# Minibinder mutations against a Nocardia DUF3558 domain-containing protein

Target sequence: MVATSLIACGANNNEMPRSPVTLWNPCTEISDDVLQSVGLRPATEDSGITRPLHSRQEICRWDAPRYAYTVTVYSTAETVTETELEPTLVEFQDVTLAERAGRQFRIAGDSKPFGCNVVFAAEQGGFQIRVFIDPSLVERENPCQRLDLVSRSIVPILPR

Starting binder: MLSEEELIERLIKISEKASKNFDEEQVKKLLDFLEEELKKNLESPEEQIKALRKLVIKNKYSSIGEYALIRFKREYEEEKKK

The two are predicted to dock like this:
Amino acid sequence: MVATSLIACGANNNEMPRSPVTLWNPCTEISDDVLQSVGLRPATEDSGITRPLHSRQEICRWDAPRYAYTVTVYSTAETVTETELEPTLVEFQDVTLAERAGRQFRIAGDSKPFGCNVVFAAEQGGFQIRVFIDPSLVERENPCQRLDLVSRSIVPILPR
Amino acid sequence: MLSEEELIERLIKISEKASKNFDEEQVKKLLDFLEEELKKNLESPEEQIKALRKLVIKNKYSSIGEYALIRFKREYEEEKKK
């Protein structure tokens, strides 16, 4: 048995990752302390219900108390350039969050008052952070302002 | 009984109407549709929440799915207290 292992050797090994990089996983890499520091409940962690059918994204999501807002972190092999080509994503603009340059954007089918997104370039491809505000709240905060606050603690831990 | 793909397509169509200007009536329509279809096809709130999570992930271009998930979770928690 060859361990073969050796990489996965042989034809099967040649069919293994075209990219040797495993995607950074926000569910395991973002600590409870960081989540709590931005007002998220670690116990609400939701890594998606099924394993990804493609190895292009790792996704994690958390809720604030009473579901006042949610934060989703996408770790993706997709580049910012590829993201910007997606026709349903609109209104890209430059931002700097926690000293990291990113592209803020809206989803065309999305209500502006309830969501805000930013994508950052990375060696693996990219990272996206999305904040969603519960639209049923009487006094709703600005989702991009919440994204700014959340980014102060989350963005510094994202890989380059 | 709608397939998962057919359900997602209906969600996308309704979501486009609801999201453009936050139309409360379309949001209520979407939530009624989701509740009806999920309960018709799934027996427990846990299964319904699980299916809704899949819809949110697959329909990442709509906040309406996220809103529906929050409402279902909130309703589920309220039912457990009763």

All structures and binding outcomes here are predictions drawn from modeled interfaces, and none was measured.

## Trial 1: Phe22→Lys

Phe22, in a binder loop, packed against the target's Phe114 and Pro135. With lysine there, the binder was predicted to bind more tightly, and this design became the running best. Lys22 made no stable contact, and the binder's Tyr61 and Tyr67 lost packing against target Thr88 and Ser136, respectively, so the contacts did not explain the gain.

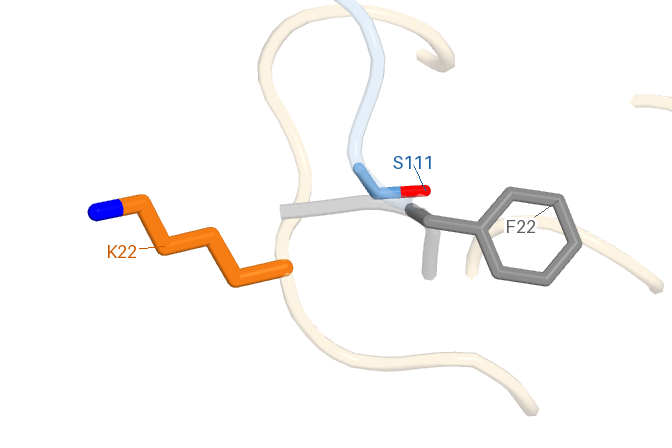
Phe22→Lys near target Ser111, with the old side chain gray, the new one orange and target residues blue. Dashes in these pictures mark polar contacts in a single prediction; the text follows the consensus of the predictions, so the two can differ.

## Trial 2: Glu24→Arg + Val56→Ile

Glu24, in the binder's helix 2, formed a salt bridge with target Lys112, while Val56 in helix 3 grazed target Arg61. The pair was predicted to bind more weakly and was dropped. Arg24 only brushed target Asp110, and Ile56 remained marginal. Losing the salt bridge probably hurt, although neither mutation was tested alone.

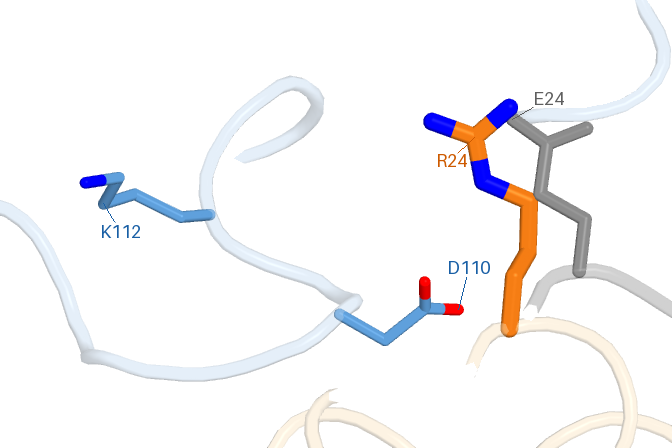
Glu24→Arg with target Asp110 and Lys112.

## Trial 3: Lys54→Gln + Ile57→Phe

Neither helix 3 residue held a steady target contact in the running best. The double mutant was predicted to bind far more tightly, and both mutations were carried forward. Gln54 lightly touched target Ile49, whereas Phe57 packed against target Asp46, Ser47, Gly48, Ile59 and Arg61. Binder Lys60 also gained a backbone hydrogen bond to target Tyr74. The broad ring plausibly covered surface that isoleucine could not, though this trial did not separate the mutations.

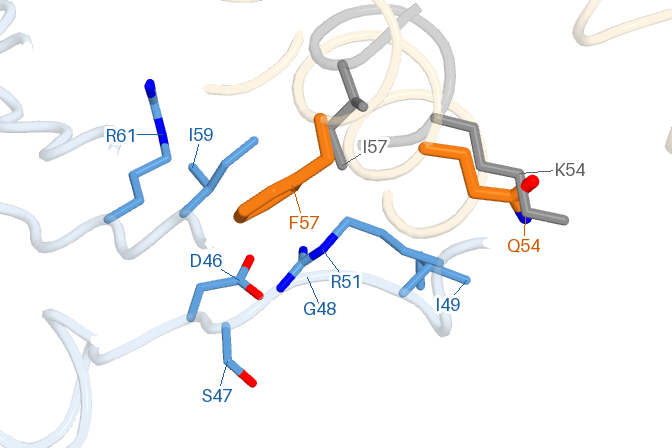
Lys54→Gln + Ile57→Phe with target Asp46 to Ile49, Ile59 and Arg61.

## Trial 4: Glu5→Asp + Ile70→Asn

Glu5 in helix 1 had no lasting target contact, and Ile70 in helix 4 packed against the target's Tyr67 and Phe132. Predicted binding was about the same, so the running best stood. Asp5 stayed uninvolved, while Asn70 hydrogen-bonded to target Arg61 and Thr70, perhaps offsetting the lost packing.

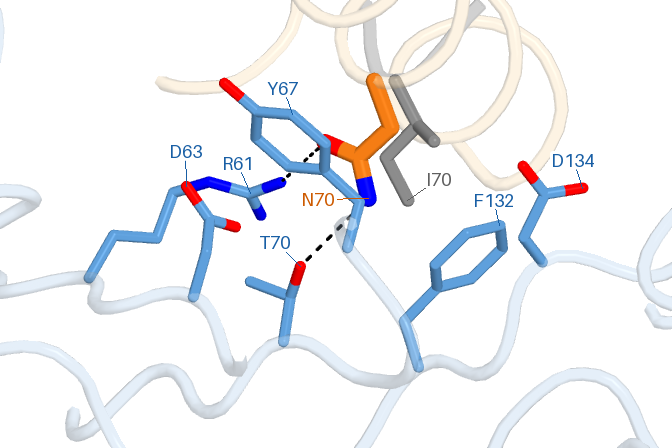
Ile70→Asn with target Arg61, Tyr67, Thr70 and Phe132.

## Trial 5: Glu36→Asp + Ser63→Thr

Glu36 in helix 2 did not engage the target, while Ser63 in helix 4 hydrogen-bonded to target Asp110 and Arg130. The mutations left predicted binding essentially unchanged and were not kept. Asp36 also lacked contacts. Thr63 packed against target Ile107 and Asp110, where its extra methyl group may have compensated for the missing hydrogen bonds.

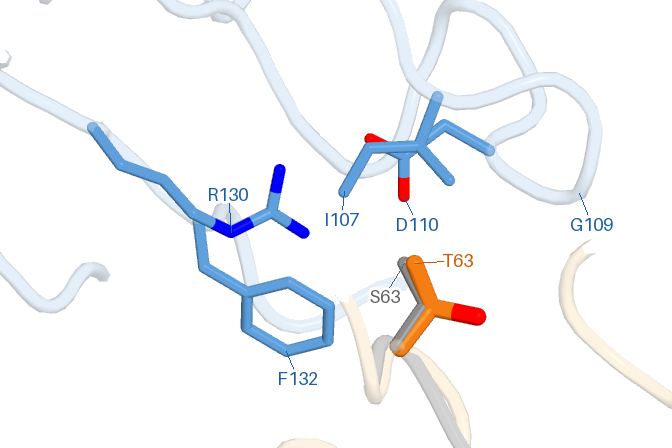
Ser63→Thr with target Ile107, Asp110 and Arg130.

## Trial 6: Tyr67→Trp + Ile70→Leu

In helix 4, the binder's Tyr67 lay against target Phe132 and Pro135, and Ile70 against target Tyr67 and Phe132. This variant was predicted to bind about as tightly as the running best and was set aside. Both replacements preserved that packing; Trp67 added a hydrogen bond to target Ser136, and Leu70 reached target Asp134. The patch seemed to accept similar side chains without rewarding the additions.

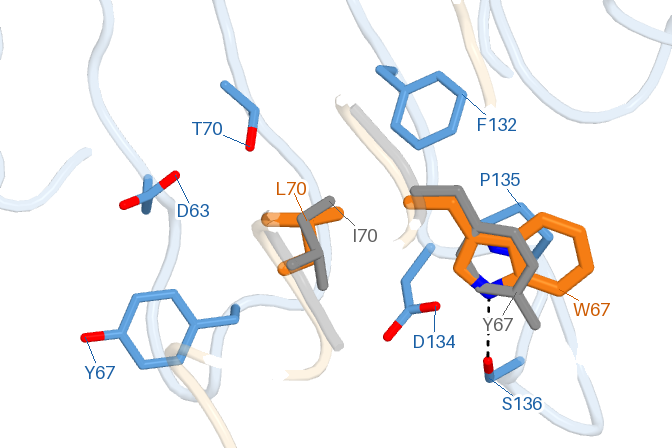
Tyr67→Trp + Ile70→Leu with target Tyr67, Phe132 and Asp134 to Ser136.

## Trial 7: Phe57→His + Lys60→Pro

Phe57 covered the target's Asp46 to Gly48, Ile59 and Arg61. Lys60, in the following binder loop, packed on target Tyr74 and bonded to it through the backbone, paired with Glu78 and hydrogen-bonded to Gln128. Far weaker binding was predicted, and the pair was discarded. His57 retained only target Gly48 and Ile59, and Pro60 only the Tyr74 packing. Histidine is smaller and more polar than phenylalanine, and proline lacks both a charge and a backbone NH, so either could have contributed.

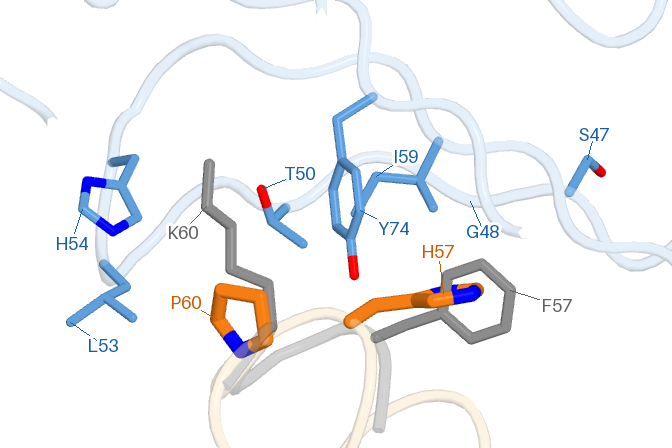
Phe57→His + Lys60→Pro with target Ser47, Gly48, Ile59 and Tyr74.

## Trial 8: Ile70→Asn

The binder's Ile70, which rested on target Tyr67 and Phe132, was mutated alone. Predicted binding again hardly differed, and isoleucine stayed. Asn70 repeated its hydrogen bonds to target Arg61 and Thr70, while binder Arg74 lost its bond to the backbone of target Arg66. Polar contacts apparently could substitute for hydrophobic packing here.

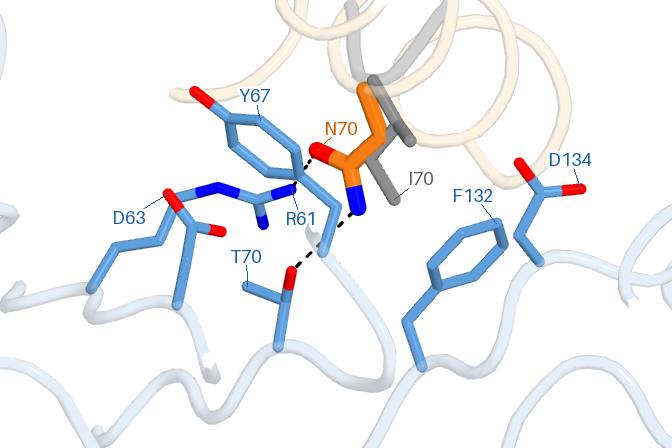
Ile70→Asn with target Arg61, Asp63, Tyr67, Thr70 and Phe132.

## Trial 9: Ile70→Pro

Proline replaced the same helix 4 isoleucine beside target Tyr67 and Phe132. The mutant was predicted to bind more weakly and was not retained. Pro70 touched only target Tyr67, and binder Ser63 lost its hydrogen bond to target Arg130. Asparagine had also given up Phe132, so the likelier causes were helix distortion and the absence of compensating hydrogen bonds.

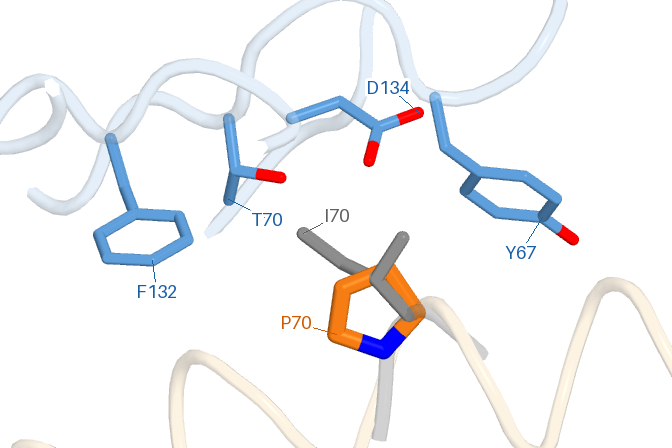
Ile70→Pro with target Tyr67, Thr70, Phe132 and Asp134.

## Trial 10: Lys73→Thr

Lys73 in helix 4 formed a salt bridge with target Asp63 and packed against target Tyr67. Threonine weakened predicted binding, so lysine remained. Thr73 kept the packing but, being short and neutral, could not maintain the salt bridge, which probably mattered. The backbone bond from binder Lys60 to target Tyr74 also disappeared.

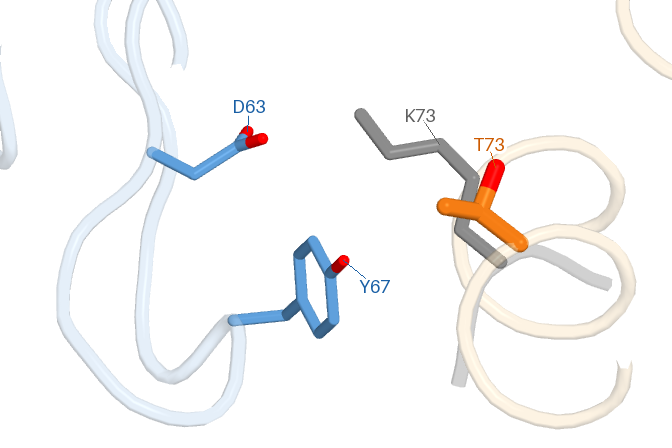
Lys73→Thr with target Asp63 and Tyr67.

## Trial 11: Phe57→Ile

This reversion removed the ring lying across target Asp46 to Gly48, Ile59 and Arg61 while leaving binder Gln54 in place. It was predicted to bind more weakly and was dropped. Ile57 packed only on target Ile49, the binder shifted, and its Lys60 lost hold of target Tyr74. This isolated a benefit of phenylalanine, whose flat ring likely helped to seat the binder.

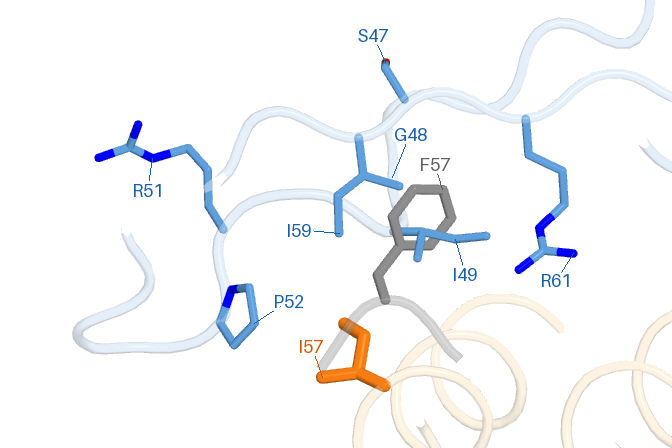
Phe57→Ile with target Ser47 to Ile49, Ile59 and Arg61.

## Trial 12: Ala18→Tyr + Glu66→Pro

Ala18 in helix 1 skimmed target Gly109. Glu66 in helix 4 made salt bridges with target Arg61 and Arg130 and packed against both and Phe132. The variant was predicted to bind far more weakly and was abandoned. No reliable bound structure emerged, so new contacts could not be assigned. Proline removed the charge and may have disrupted the helix, but crowding by tyrosine could not be excluded.

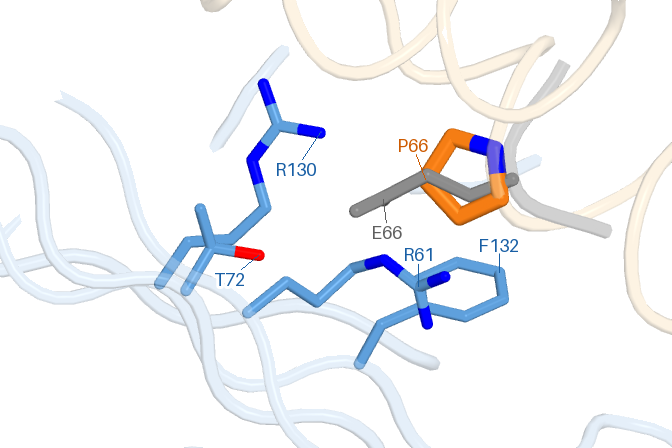
Glu66→Pro with target Arg61, Thr72, Arg130 and Phe132.

## Trial 13: Ala18→Ser + Tyr61→Val

Besides the binder's Ala18, on the fringe of target Gly109, this trial altered loop residue Tyr61, which packed against target Glu86, Leu89, Phe105 and Ile107 and hydrogen-bonded to Gln128. The prediction was for weaker binding, and neither mutation was kept. Ser18 remained peripheral, while Val61 reached only target Thr88, and binder Phe57 lost some packing. Valine was probably too small for this largely hydrophobic site, though its effect was not isolated.

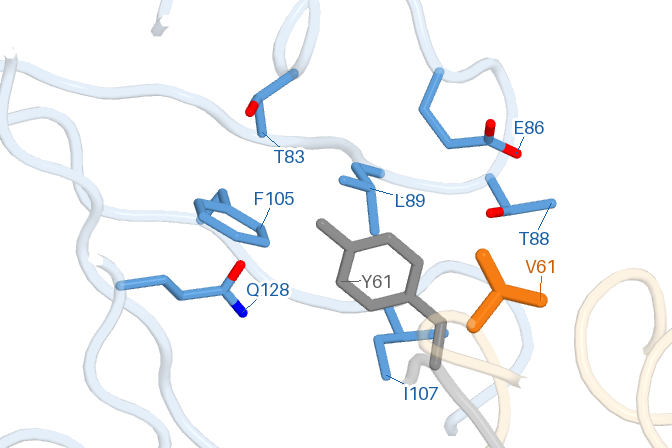
Tyr61→Val with target Glu86, Thr88, Leu89, Phe105, Ile107 and Gln128.

## Trial 14: Arg53→His

Arg53 in helix 3 formed a salt bridge with target Asp46 and packed against target Ile49. With histidine, the binder was predicted to bind far more weakly, so arginine was retained. His53 hydrogen-bonded to and packed on Asp46 but lost Ile49, and the backbone bond from binder Lys60 to target Tyr74 broke. A shorter, mostly neutral side chain seemed a poor substitute for arginine's charge and reach.

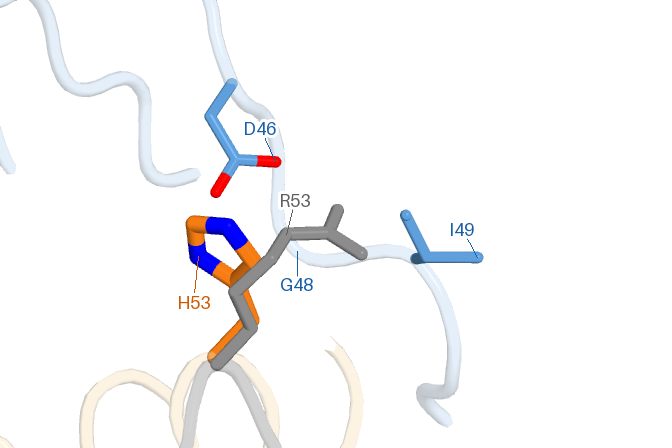
Arg53→His with target Asp46, Gly48 and Ile49.

## Trial 15: Arg53→Glu

This mutation reversed the charge of the binder arginine that contacted target Asp46 and Ile49. Predicted binding was weaker, and the running best was unchanged. Glu53 placed a negative charge beside Asp46, and binder Lys60 again lost its backbone bond. Both replacements forfeited the salt bridge and Ile49 packing, a likely shared cause; the contacts did not explain why histidine fared worse.

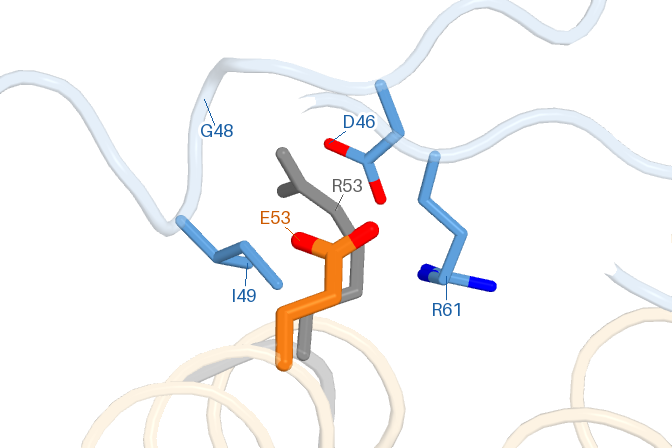
Arg53→Glu with target Asp46, Gly48, Ile49 and Arg61.

## The best design and what the target wants

The best design came from trial 3 and carried Phe22→Lys + Lys54→Gln + Ile57→Phe. It was predicted to bind far more tightly than the starting binder, with a confidently modeled interface.

Final binder: MLSEEELIERLIKISEKASKNKDEEQVKKLLDFLEEELKKNLESPEEQIKALRQLVFKNKYSSIGEYALIRFKREYEEEKKK

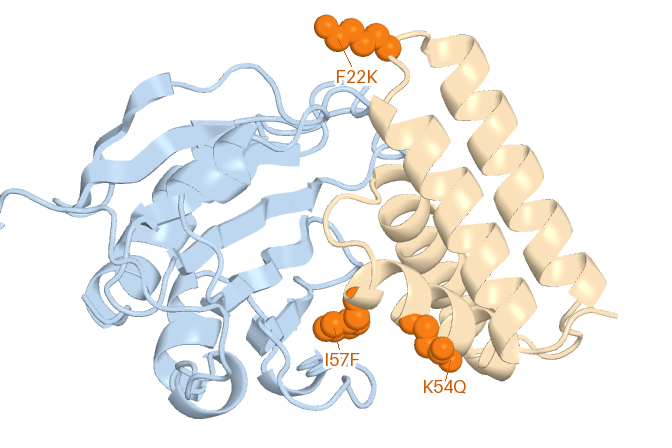
The final complex, with the target pale blue, the binder pale orange and the mutated side chains as orange spheres.

The predictions favor phenylalanine at binder position 57, spanning target Asp46 to Gly48, Ile59 and Arg61. They also favor long, positive side chains at binder positions 53 and 73, facing target Asp46 and Asp63. Single mutations support each of these choices.

Paired mutations suggest, less firmly, keeping the binder's Glu24 for target Lys112, Lys60 for Tyr74 and Glu78, Tyr61 for the site around Leu89 and Phe105, and Glu66 for Arg61 and Arg130. The binder tolerated serine or threonine at 63, tyrosine or tryptophan at 67, and isoleucine, leucine or asparagine at 70. Lysine was preferred to phenylalanine at 22, for unclear reasons.

The predictions argue against shrinking the binder's aromatic residues at 57 and 61, removing or reversing its paired charges, and putting proline in helix 4 or at loop position 60.